# Designing a minibinder against sigma-70 region 2

The surface covered by our binder is largely helical, with a few adjoining loops, and mixes hydrophobic, aromatic and charged side chains. It belongs to sigma-70 region 2 from Eubacteriales, and the sequence shown may be a single domain of the protein. All structures and outcomes here come from computation, and none has been measured.

Target sequence: MDQAELEALMLAQYDTIYAYCWRHVGQQELARDLTQTTFLRFWQHRDRYRHDGRALNYLYTIAGNLCKDWCKRKKPVALEDLPESRRDPGAPSPDQDTALTVRAALAALPFAQRNALLLYYEQGFTAAEIAAITHTTVPAVRYRLHRAKRRLQELLKEELP

Starting binder: KKKKLEKLKKFLEYLIKAYKKGNSNVPFLVFINYMDKFDDDDDDEDEKEIKKIKRKYFRKFLQ

The predicted pose of the binder on its target:
């Protein structure tokens, strides 16, 4: 990959990588920093990646690892630690009776579940692509998506038929 | 095939409208479950458009 190809990739993908990071870390400046680090690491290791249309997969592997490492240091709230009576555990709590927003519920998921949802719905990867990005299997990705949907139902206080 | 995508978009606009009324989070959960099951067709043209639709409406729910 040459510099012009990298620049085109950055122009095409910067906003989507930024949105992905922002969904994980919830801070604009941090998401910007993680995005820039993602492209820097991709450039530094460009000789080690296969470039046969898989550049986007490698970008999300890098971004995912960076976000995962940051989330480990912050110790995100585990789902089992969320009291079911609390409506918005991550909010400043001015609305004690307010139901969780979809955004807040997504942020409250364990990293692996949130990551699978973001890659599948917002970034549009197939289960096979997500398996490659996250170094697992298609059945494991499908199960993770299933678990993520069930956890969203619990956090949003809804049931699916 | 194009009519199938139009019906999908109309359904998703209905879900967004119901969600924006603010009565429940059910429309979002329906979206998540429906798009997962809807997307088992391997047609390249439909797959690309379905990816755009998933992204567009996922972001609308998160606004």
């Amino acid at each position: 990959m040459d510099q012009a190809e990298l620049e085109a990739l950055m122009l095409a993908q910067y906003d989507t990588i930024y949105a992905y990071c922002w969904r994980h870390v919830g801070q604009q400046e941090l998401a910007r920093d993680l995005t820039q680090t993602t492209f820097l690491r991709f450039w530094q290791h460009r000789d080690r990646y296969r470039h046969d249309g898989r550049a986007l997969n490698y970008l999300y592997t890098i971004a995912g690892n960076l976000c995962k490492d940051w989330c480990k240091r912050k110790k995100p709230v585990a789902l089992e630690d969320l009291p079911e009576s609390r409506r918005d555990p991550g909010a400043p709590s001015p609305d004690q009776d307010t139901a969780l927003t979809v955004r807040a519920a997504l942020a409250a998921l364990p990293f692996a579940q949130r990551n699978a949802l973001l890659l599948y719905y917002e970034q549009g990867f197939t289960a096979a692509e997500i398996a490659a990005i996250t170094h697992t299997t298609v059945p494991a990705v499908r199960y993770r998506l299933h678990r993520a949907k069930r956890r969203l139902q619990e956090l949003l206080k809804e049931e699916l038929p | 095939k194009k009519k199938k995508l139009e019906k999908l978009k109309k359904f998703l606009e209905y879900l967004i409208k119901a969600y924006k009324k603010g009565n429940s989070n059910v429309p979002f959960l329906v979206f998540i479950n429906y798009m997962d099951k809807f997307d088992d067709d391997d047609d390249d043209e439909d797959e690309k458009e379905i990816k755009k639709i998933k992204r567009k409406y996922f972001r609308k729910f998160l606004q």

The binder has 63 residues and three helices, so any higher residue number belongs to the target. Every replacement is made in the binder, and each round is compared with the current lead, the best design so far.

## 1. S24T+E47V

When S24T+E47V is introduced into the starting design, predicted binding holds steady. In a binder loop, Ser24 only grazes target Glu158, whereas Thr24 hydrogen-bonds to it. In helix 3, Val47 loses the faint contact that Glu47 makes with target Thr126. The new hydrogen bond brings no net benefit in this pair, and the lead stays.

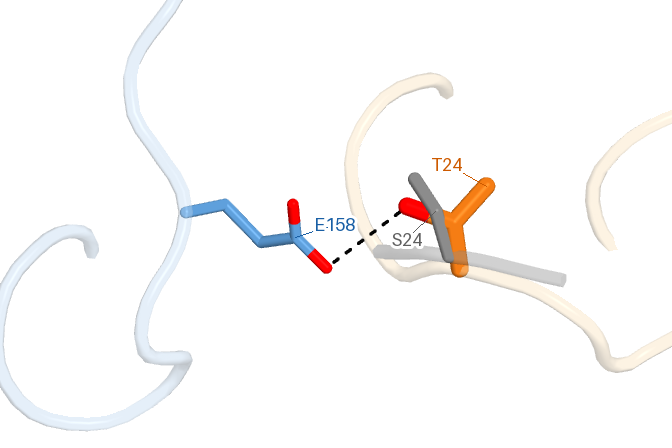
S24T beside target Glu158, with the old side chain in gray, the new one in orange and the target in blue. Here and below, any dashes link polar atoms that lie close in one sampled model; the text follows the consensus of the predictions, so the two can differ.

## 2. K51G

The thing to know about K51G is that it leaves the modelled interaction much as it is. Lys51, in helix 3, lies against target Gly124 and forms a salt bridge with Glu129. Glycine gives up the bridge and only brushes Gly124, while binder Glu47 and Lys54 pick up contacts nearby. The bridge seems dispensable, perhaps because these neighbors compensate. The lead is unchanged.

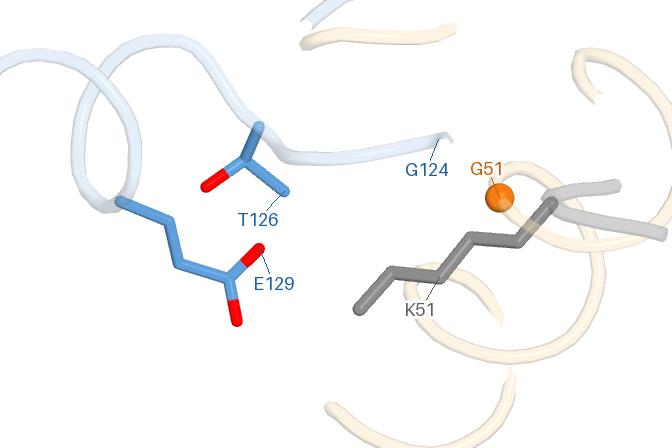
K51G with target Gly124, Thr126 and Glu129.

## 3. N23G+K54R

The N23G+K54R variant shows better predicted binding and becomes the current lead. Loop position 23 makes no lasting target contact before or after. In helix 3, Lys54 hydrogen-bonds to the backbone of target Tyr120 and rests against Tyr121. Arg54 keeps these contacts and adds packing and further hydrogen bonding with Tyr120, although binder Phe31 eases away from Tyr121.

Arginine's flat, donor-rich guanidinium group suits a tyrosine-lined site. It is the likelier cause, but glycine could also help by relaxing the loop.

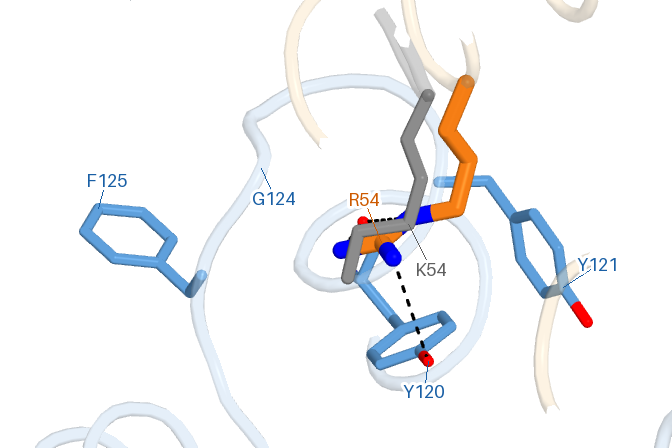
K54R with target Tyr120, Tyr121, Gly124 and Phe125.

## 4. Y19F+D39E

With Y19F+D39E, predicted affinity roughly matches the current lead, which stays. In helix 1, Phe19 keeps the tyrosine's contact with target Val102 and also reaches Thr98 and Ala99. In a loop, Glu39 loses the salt bridge between Asp39 and target Arg142, and binder Arg54 loses some hydrogen bonding to Tyr120. Gains and losses may cancel.

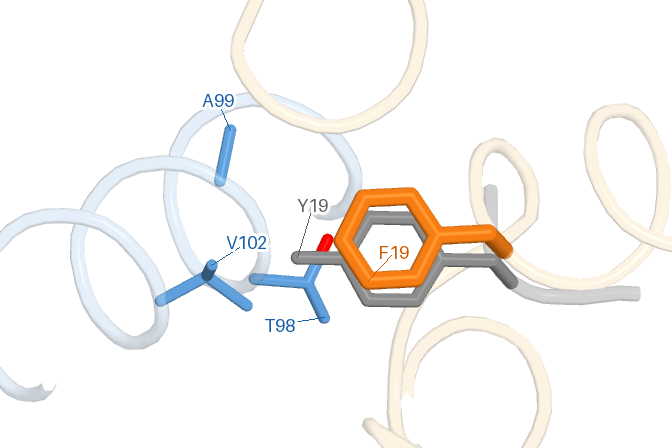
Y19F with target Thr98, Ala99 and Val102.

## 5. L29A+F31Y+L62K

According to the structural model, L29A+F31Y+L62K sharply decreases binding, and it is dropped. The variant cannot be placed reliably, so only the old contacts can guide us. Leu29, in helix 2, nestles among target Gln153, Leu156, Glu158 and Leu160, while Phe31 just reaches Tyr121. Leu62, in helix 3, meets the target's Arg23, Val102 and Leu106.

Shrinking one leucine and putting a charge in place of the other plausibly removes hydrophobic anchoring, but we cannot apportion blame among the three replacements.

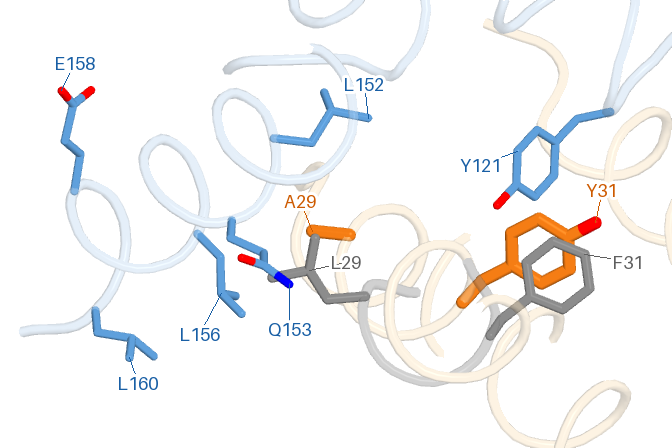
L29A+F31Y with target Tyr121, Leu152, Gln153, Leu156, Glu158 and Leu160.

## 6. N25K+E47H+R54I

When N25K+E47H+R54I enters the current lead, predicted binding declines steeply, and the variant is discarded. Asn25, in helix 2, hydrogen-bonds to the backbone of target Leu100 and, through its own backbone, to Glu158. Lys25 trades these bonds for contact with Thr101 and a salt bridge to Glu159. His47 has no lasting target contact.

Ile54 still touches target Tyr121, but its hydrocarbon side chain cannot hydrogen-bond to Tyr120. The losses at either 25 or 54 could explain the decline.

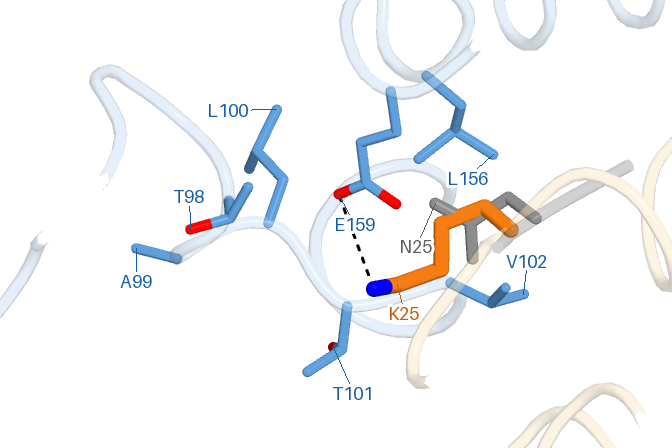
N25K with target Leu100, Thr101, Leu156, Glu159 and their neighbors.

## 7. D39F+R54V

D39F+R54V greatly weakens the modelled interaction and is not kept. Phe39 exchanges the salt bridge to target Arg142 for packing against Tyr120. Val54, like isoleucine, retains Tyr121 but loses Tyr120, and extra contacts from binder Arg55 and Arg59 do not make up for it.

Round 4 loses the Arg142 bridge without a net cost, so suspicion falls on position 54. A long hydrogen-bond donor seems to matter there, though no round tests this alone.

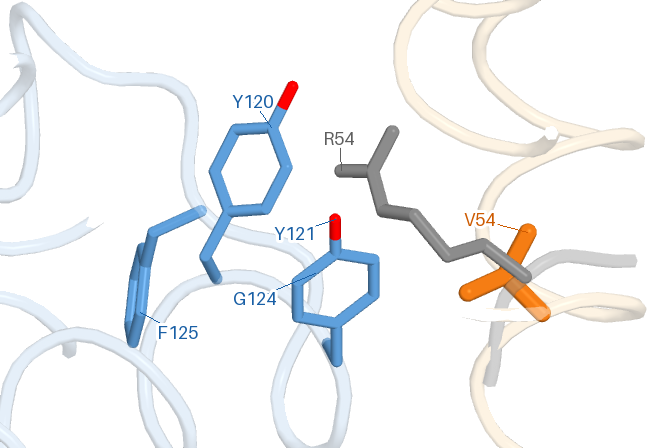
R54V with target Tyr120, Tyr121, Gly124 and Phe125.

## 8. N25S+N33D+D36N

The N25S+N33D+D36N variant shows stronger predicted binding and takes over as the lead. All three positions lie in helix 2. Ser25 gives up the bond to target Leu100 but stays against Leu156 and hydrogen-bonds to Glu158. The salt bridge to target Lys149 passes from position 36 to Asp33, which also rests against Leu160, and Asn36 is left with only faint contacts.

Elsewhere, binder Tyr19 and Gly23 engage target Thr98, and Phe31 returns to Tyr121, while some packing and the Asp39 bridge to Arg142 are lost. The acid may be better placed at 33, but the credit belongs to the set.

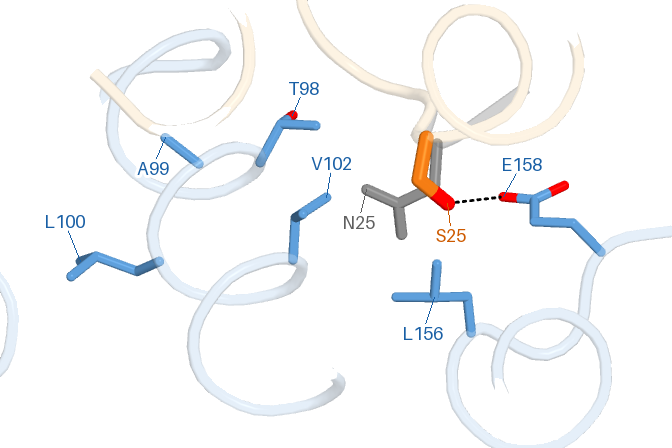
N25S with target Leu100, Leu156, Glu158 and their neighbors.

## 9. K51R

With K51R, predicted affinity rises, and this variant becomes the current lead. Arg51 lies against target Thr126 in place of the lysine's salt bridge to Glu129, and binder Arg59 loses its bridge to Glu122.

This single replacement earns the credit, though the contacts explain it only partly. Since glycine is also tolerated here, we may infer that the Glu129 bridge is worth little and that arginine adds a useful fit against the target loop.

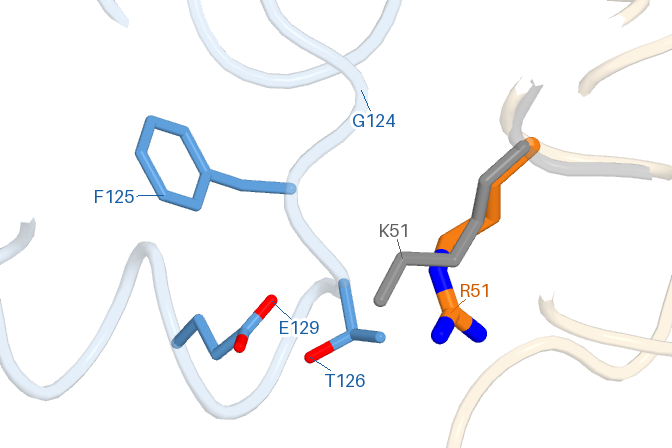
K51R with target Gly124, Phe125, Thr126 and Glu129.

## 10. L8I+V26K+I32L

In the model, L8I+V26K+I32L leaves binding essentially unaffected, so the lead stays. Position 8, in helix 1, remains clear of the target. In helix 2, Lys26 reaches target Leu160 and Pro161, whereas Val26 meets Glu158. Leu32 preserves the isoleucine's packing with Tyr121 and Lys149 and its backbone hydrogen bond to Tyr121, as we might expect of a hydrophobic residue of equal size.

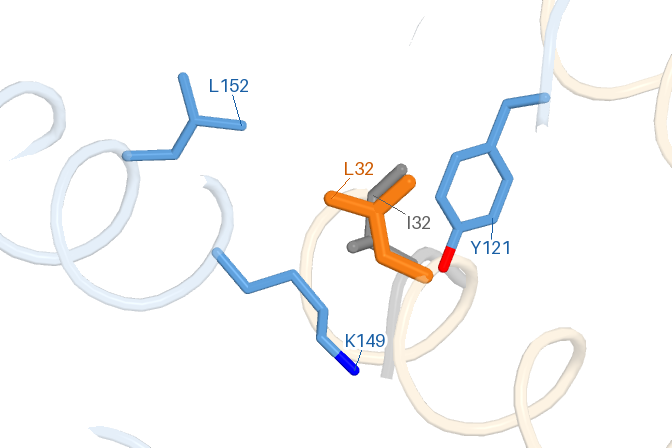
I32L with target Tyr121, Lys149 and Leu152.

## 11. D39E+D46E

When D39E+D46E is introduced, predicted binding stays level, and neither replacement is kept. Loop position 39 and helix 3 position 46 have no persistent target contact before or after. Lengthening these acids preserves their charge and brings no new partner.

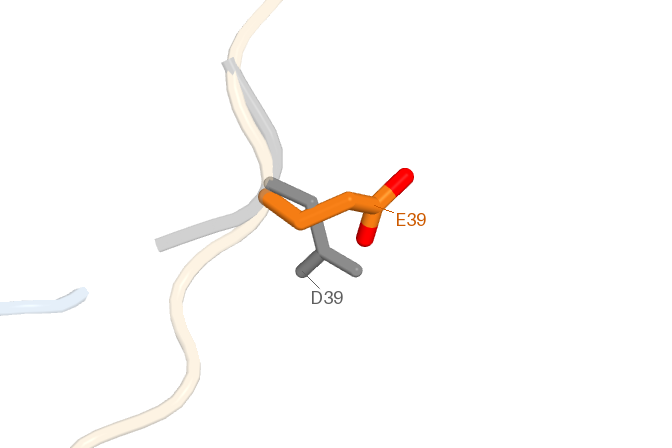
D39E, with no target residue close enough to draw.

## 12. F28A

The point about F28A is that it severely weakens the modelled interaction, and it is rejected. Phe28, in helix 2, presses against target Val102. With alanine the binder shifts, and position 28 meets Leu156 instead. Binder Tyr19 loses target Thr98, Leu29 loses Leu152, and Phe31 loses Tyr121, while new contacts elsewhere fail to compensate.

Here the cause is isolated. The bulky ring appears to seat the binder so that its neighbors can reach their partners.

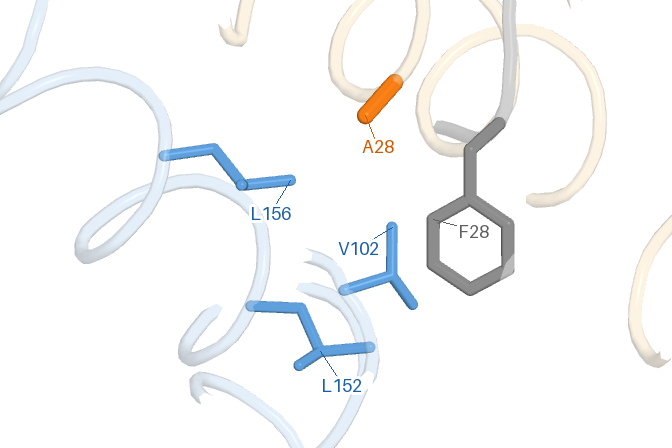
F28A with target Val102, Leu152 and Leu156.

## 13. I32L

The I32L variant shows about the same predicted binding, and the lead keeps isoleucine. Leu32 retains the packing and backbone hydrogen bond with target Tyr121, though this time it loses Lys149. Tested alone, leucine confirms what round 10 suggests: either isomer serves here.

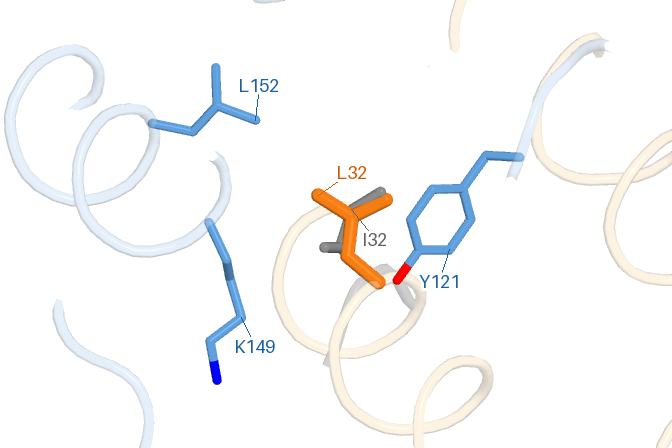
I32L with target Tyr121, Lys149 and Leu152.

## 14. I32L+N36L+R55K

For I32L+N36L+R55K, computed affinity is close to that of the current lead, which stands. Leu32 again holds target Tyr121. Leu36 settles against Tyr120, Leu145 and His146, where asparagine has only glancing contacts. In helix 3, Lys55 loses the arginine's packing and its hydrogen bond to the backbone of target Glu122. A gain at 36 may offset a loss at 55, or both may matter little.

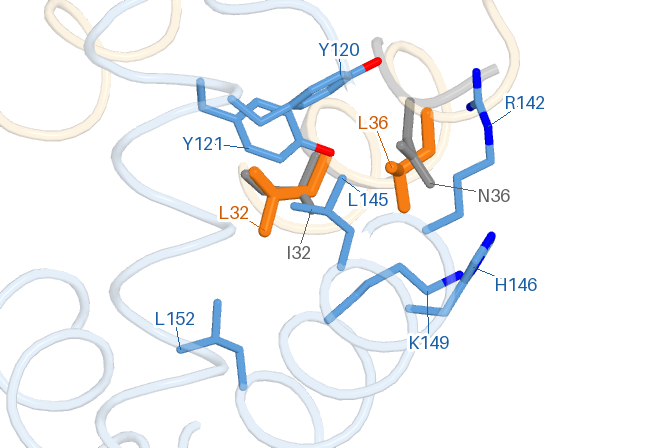
N36L+I32L with target Tyr120, Tyr121, Leu145, His146, Lys149 and their neighbors.

## 15. D39E

According to the model, D39E alone makes little difference to binding, and it is not adopted. Unlike the unengaged Asp39, Glu39 touches target Tyr120 and Thr126 and hydrogen-bonds to the backbone of Ala127. These contacts are absent with the same replacement in round 11, so they may reflect a mobile loop more than a stable grip.

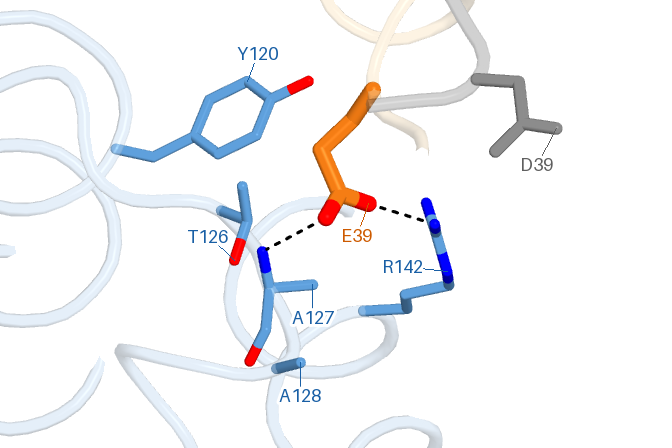
D39E with target Tyr120, Thr126, Ala127, Ala128 and Arg142.

## 16. M35L

When M35L is placed in the current lead, predicted binding declines, so methionine stays. Both residues, in helix 2, only skim target Tyr120 and Tyr121, and the contacts do not explain the result. Methionine's flexible, unbranched chain may simply fit this spot better.

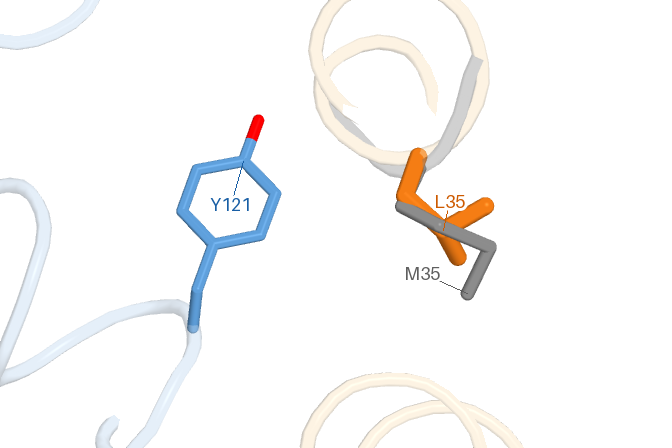
M35L beside target Tyr121.

## 17. K20R

K20R leaves the modelled interaction about where it is and is not carried forward. Lys20, in helix 1, has a marginal contact with target Asp95, and Arg20 has no consistent partner. The charge is conserved at what looks like the fringe of the interface.

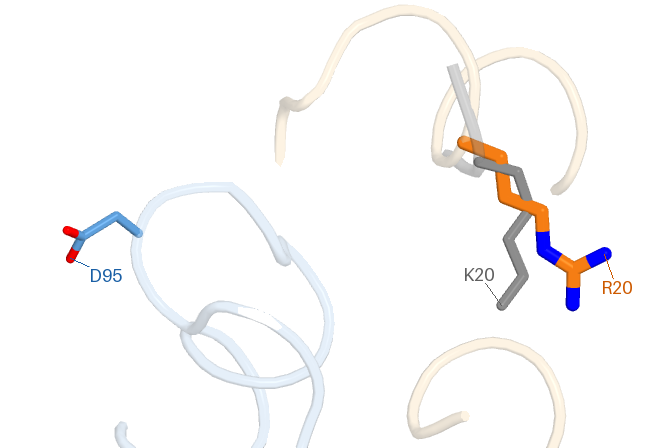
K20R beside target Asp95.

## 18. F28V+F58D

The F28V+F58D variant shows far poorer predicted binding and is discarded. The model finds no dependable arrangement for the complex. In the lead, Phe28 meets target Val102, and Phe58, in helix 3, sits among Leu117, Leu118, Tyr121 and Glu122.

Aspartate would put a negative charge into that largely hydrophobic site, next to a glutamate. However, round 12 shows that shrinking Phe28 can be very costly by itself, so the share due to F58D is unknown.

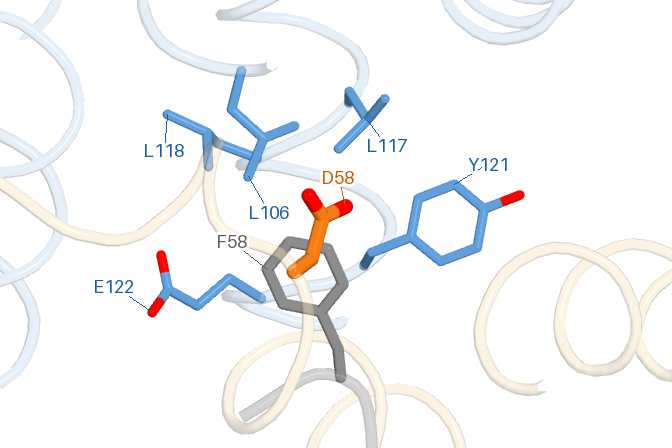
F58D, laid onto the earlier design's pose, with target Leu106, Leu117, Leu118, Tyr121 and Glu122.

## The resulting design

The best design is the lead from round 9, carrying N23G+N25S+N33D+D36N+K51R+K54R. It is predicted to bind far better than the start, with a confidently modelled interface.

Final binder: KKKKLEKLKKFLEYLIKAYKKGGSSVPFLVFIDYMNKFDDDDDDEDEKEIRKIRRKYFRKFLQ

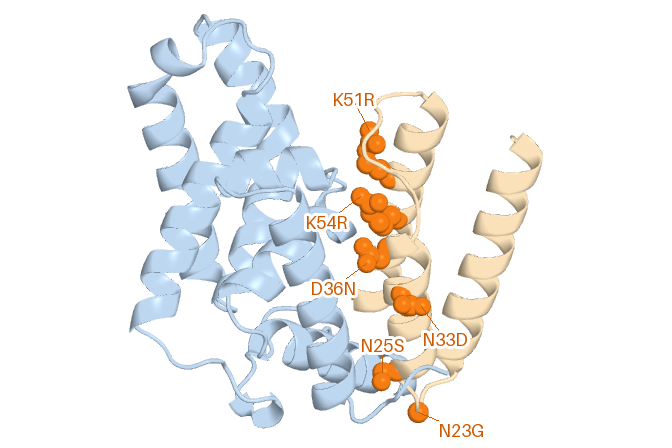
The final complex, with the target in pale blue, the binder in pale orange and the side chains that differ from the start as orange spheres.

## What this target wants from a binder

The predictions favor large hydrophobic side chains at the center of the interface. The clearest case is binder Phe28 against target Val102. Binder Leu29 by target Leu152, Leu156 and Leu160, Phe58 by Leu117, Leu118 and Tyr121, and Leu62 by Leu106 also look important, although each is changed only in combination. Position 32 accepts isoleucine or leucine against Tyr121, while position 35 prefers methionine to leucine.

Around this center, the predictions favor arginine at 51 against target Thr126 and, less certainly, arginine at 54 to hydrogen-bond with Tyr120 and the Phe125 backbone. They also favor Ser25, Asp33 and Asn36 as a set, with the acid facing target Lys149. Conservative replacements at binder positions 8, 20, 39 and 46 offer little.

The modelled results argue against shrinking the hydrophobic anchors, putting charges in their place, or using a branched hydrocarbon side chain at 54. They also caution against judging by added contacts alone, since several new hydrogen bonds leave predicted binding unchanged.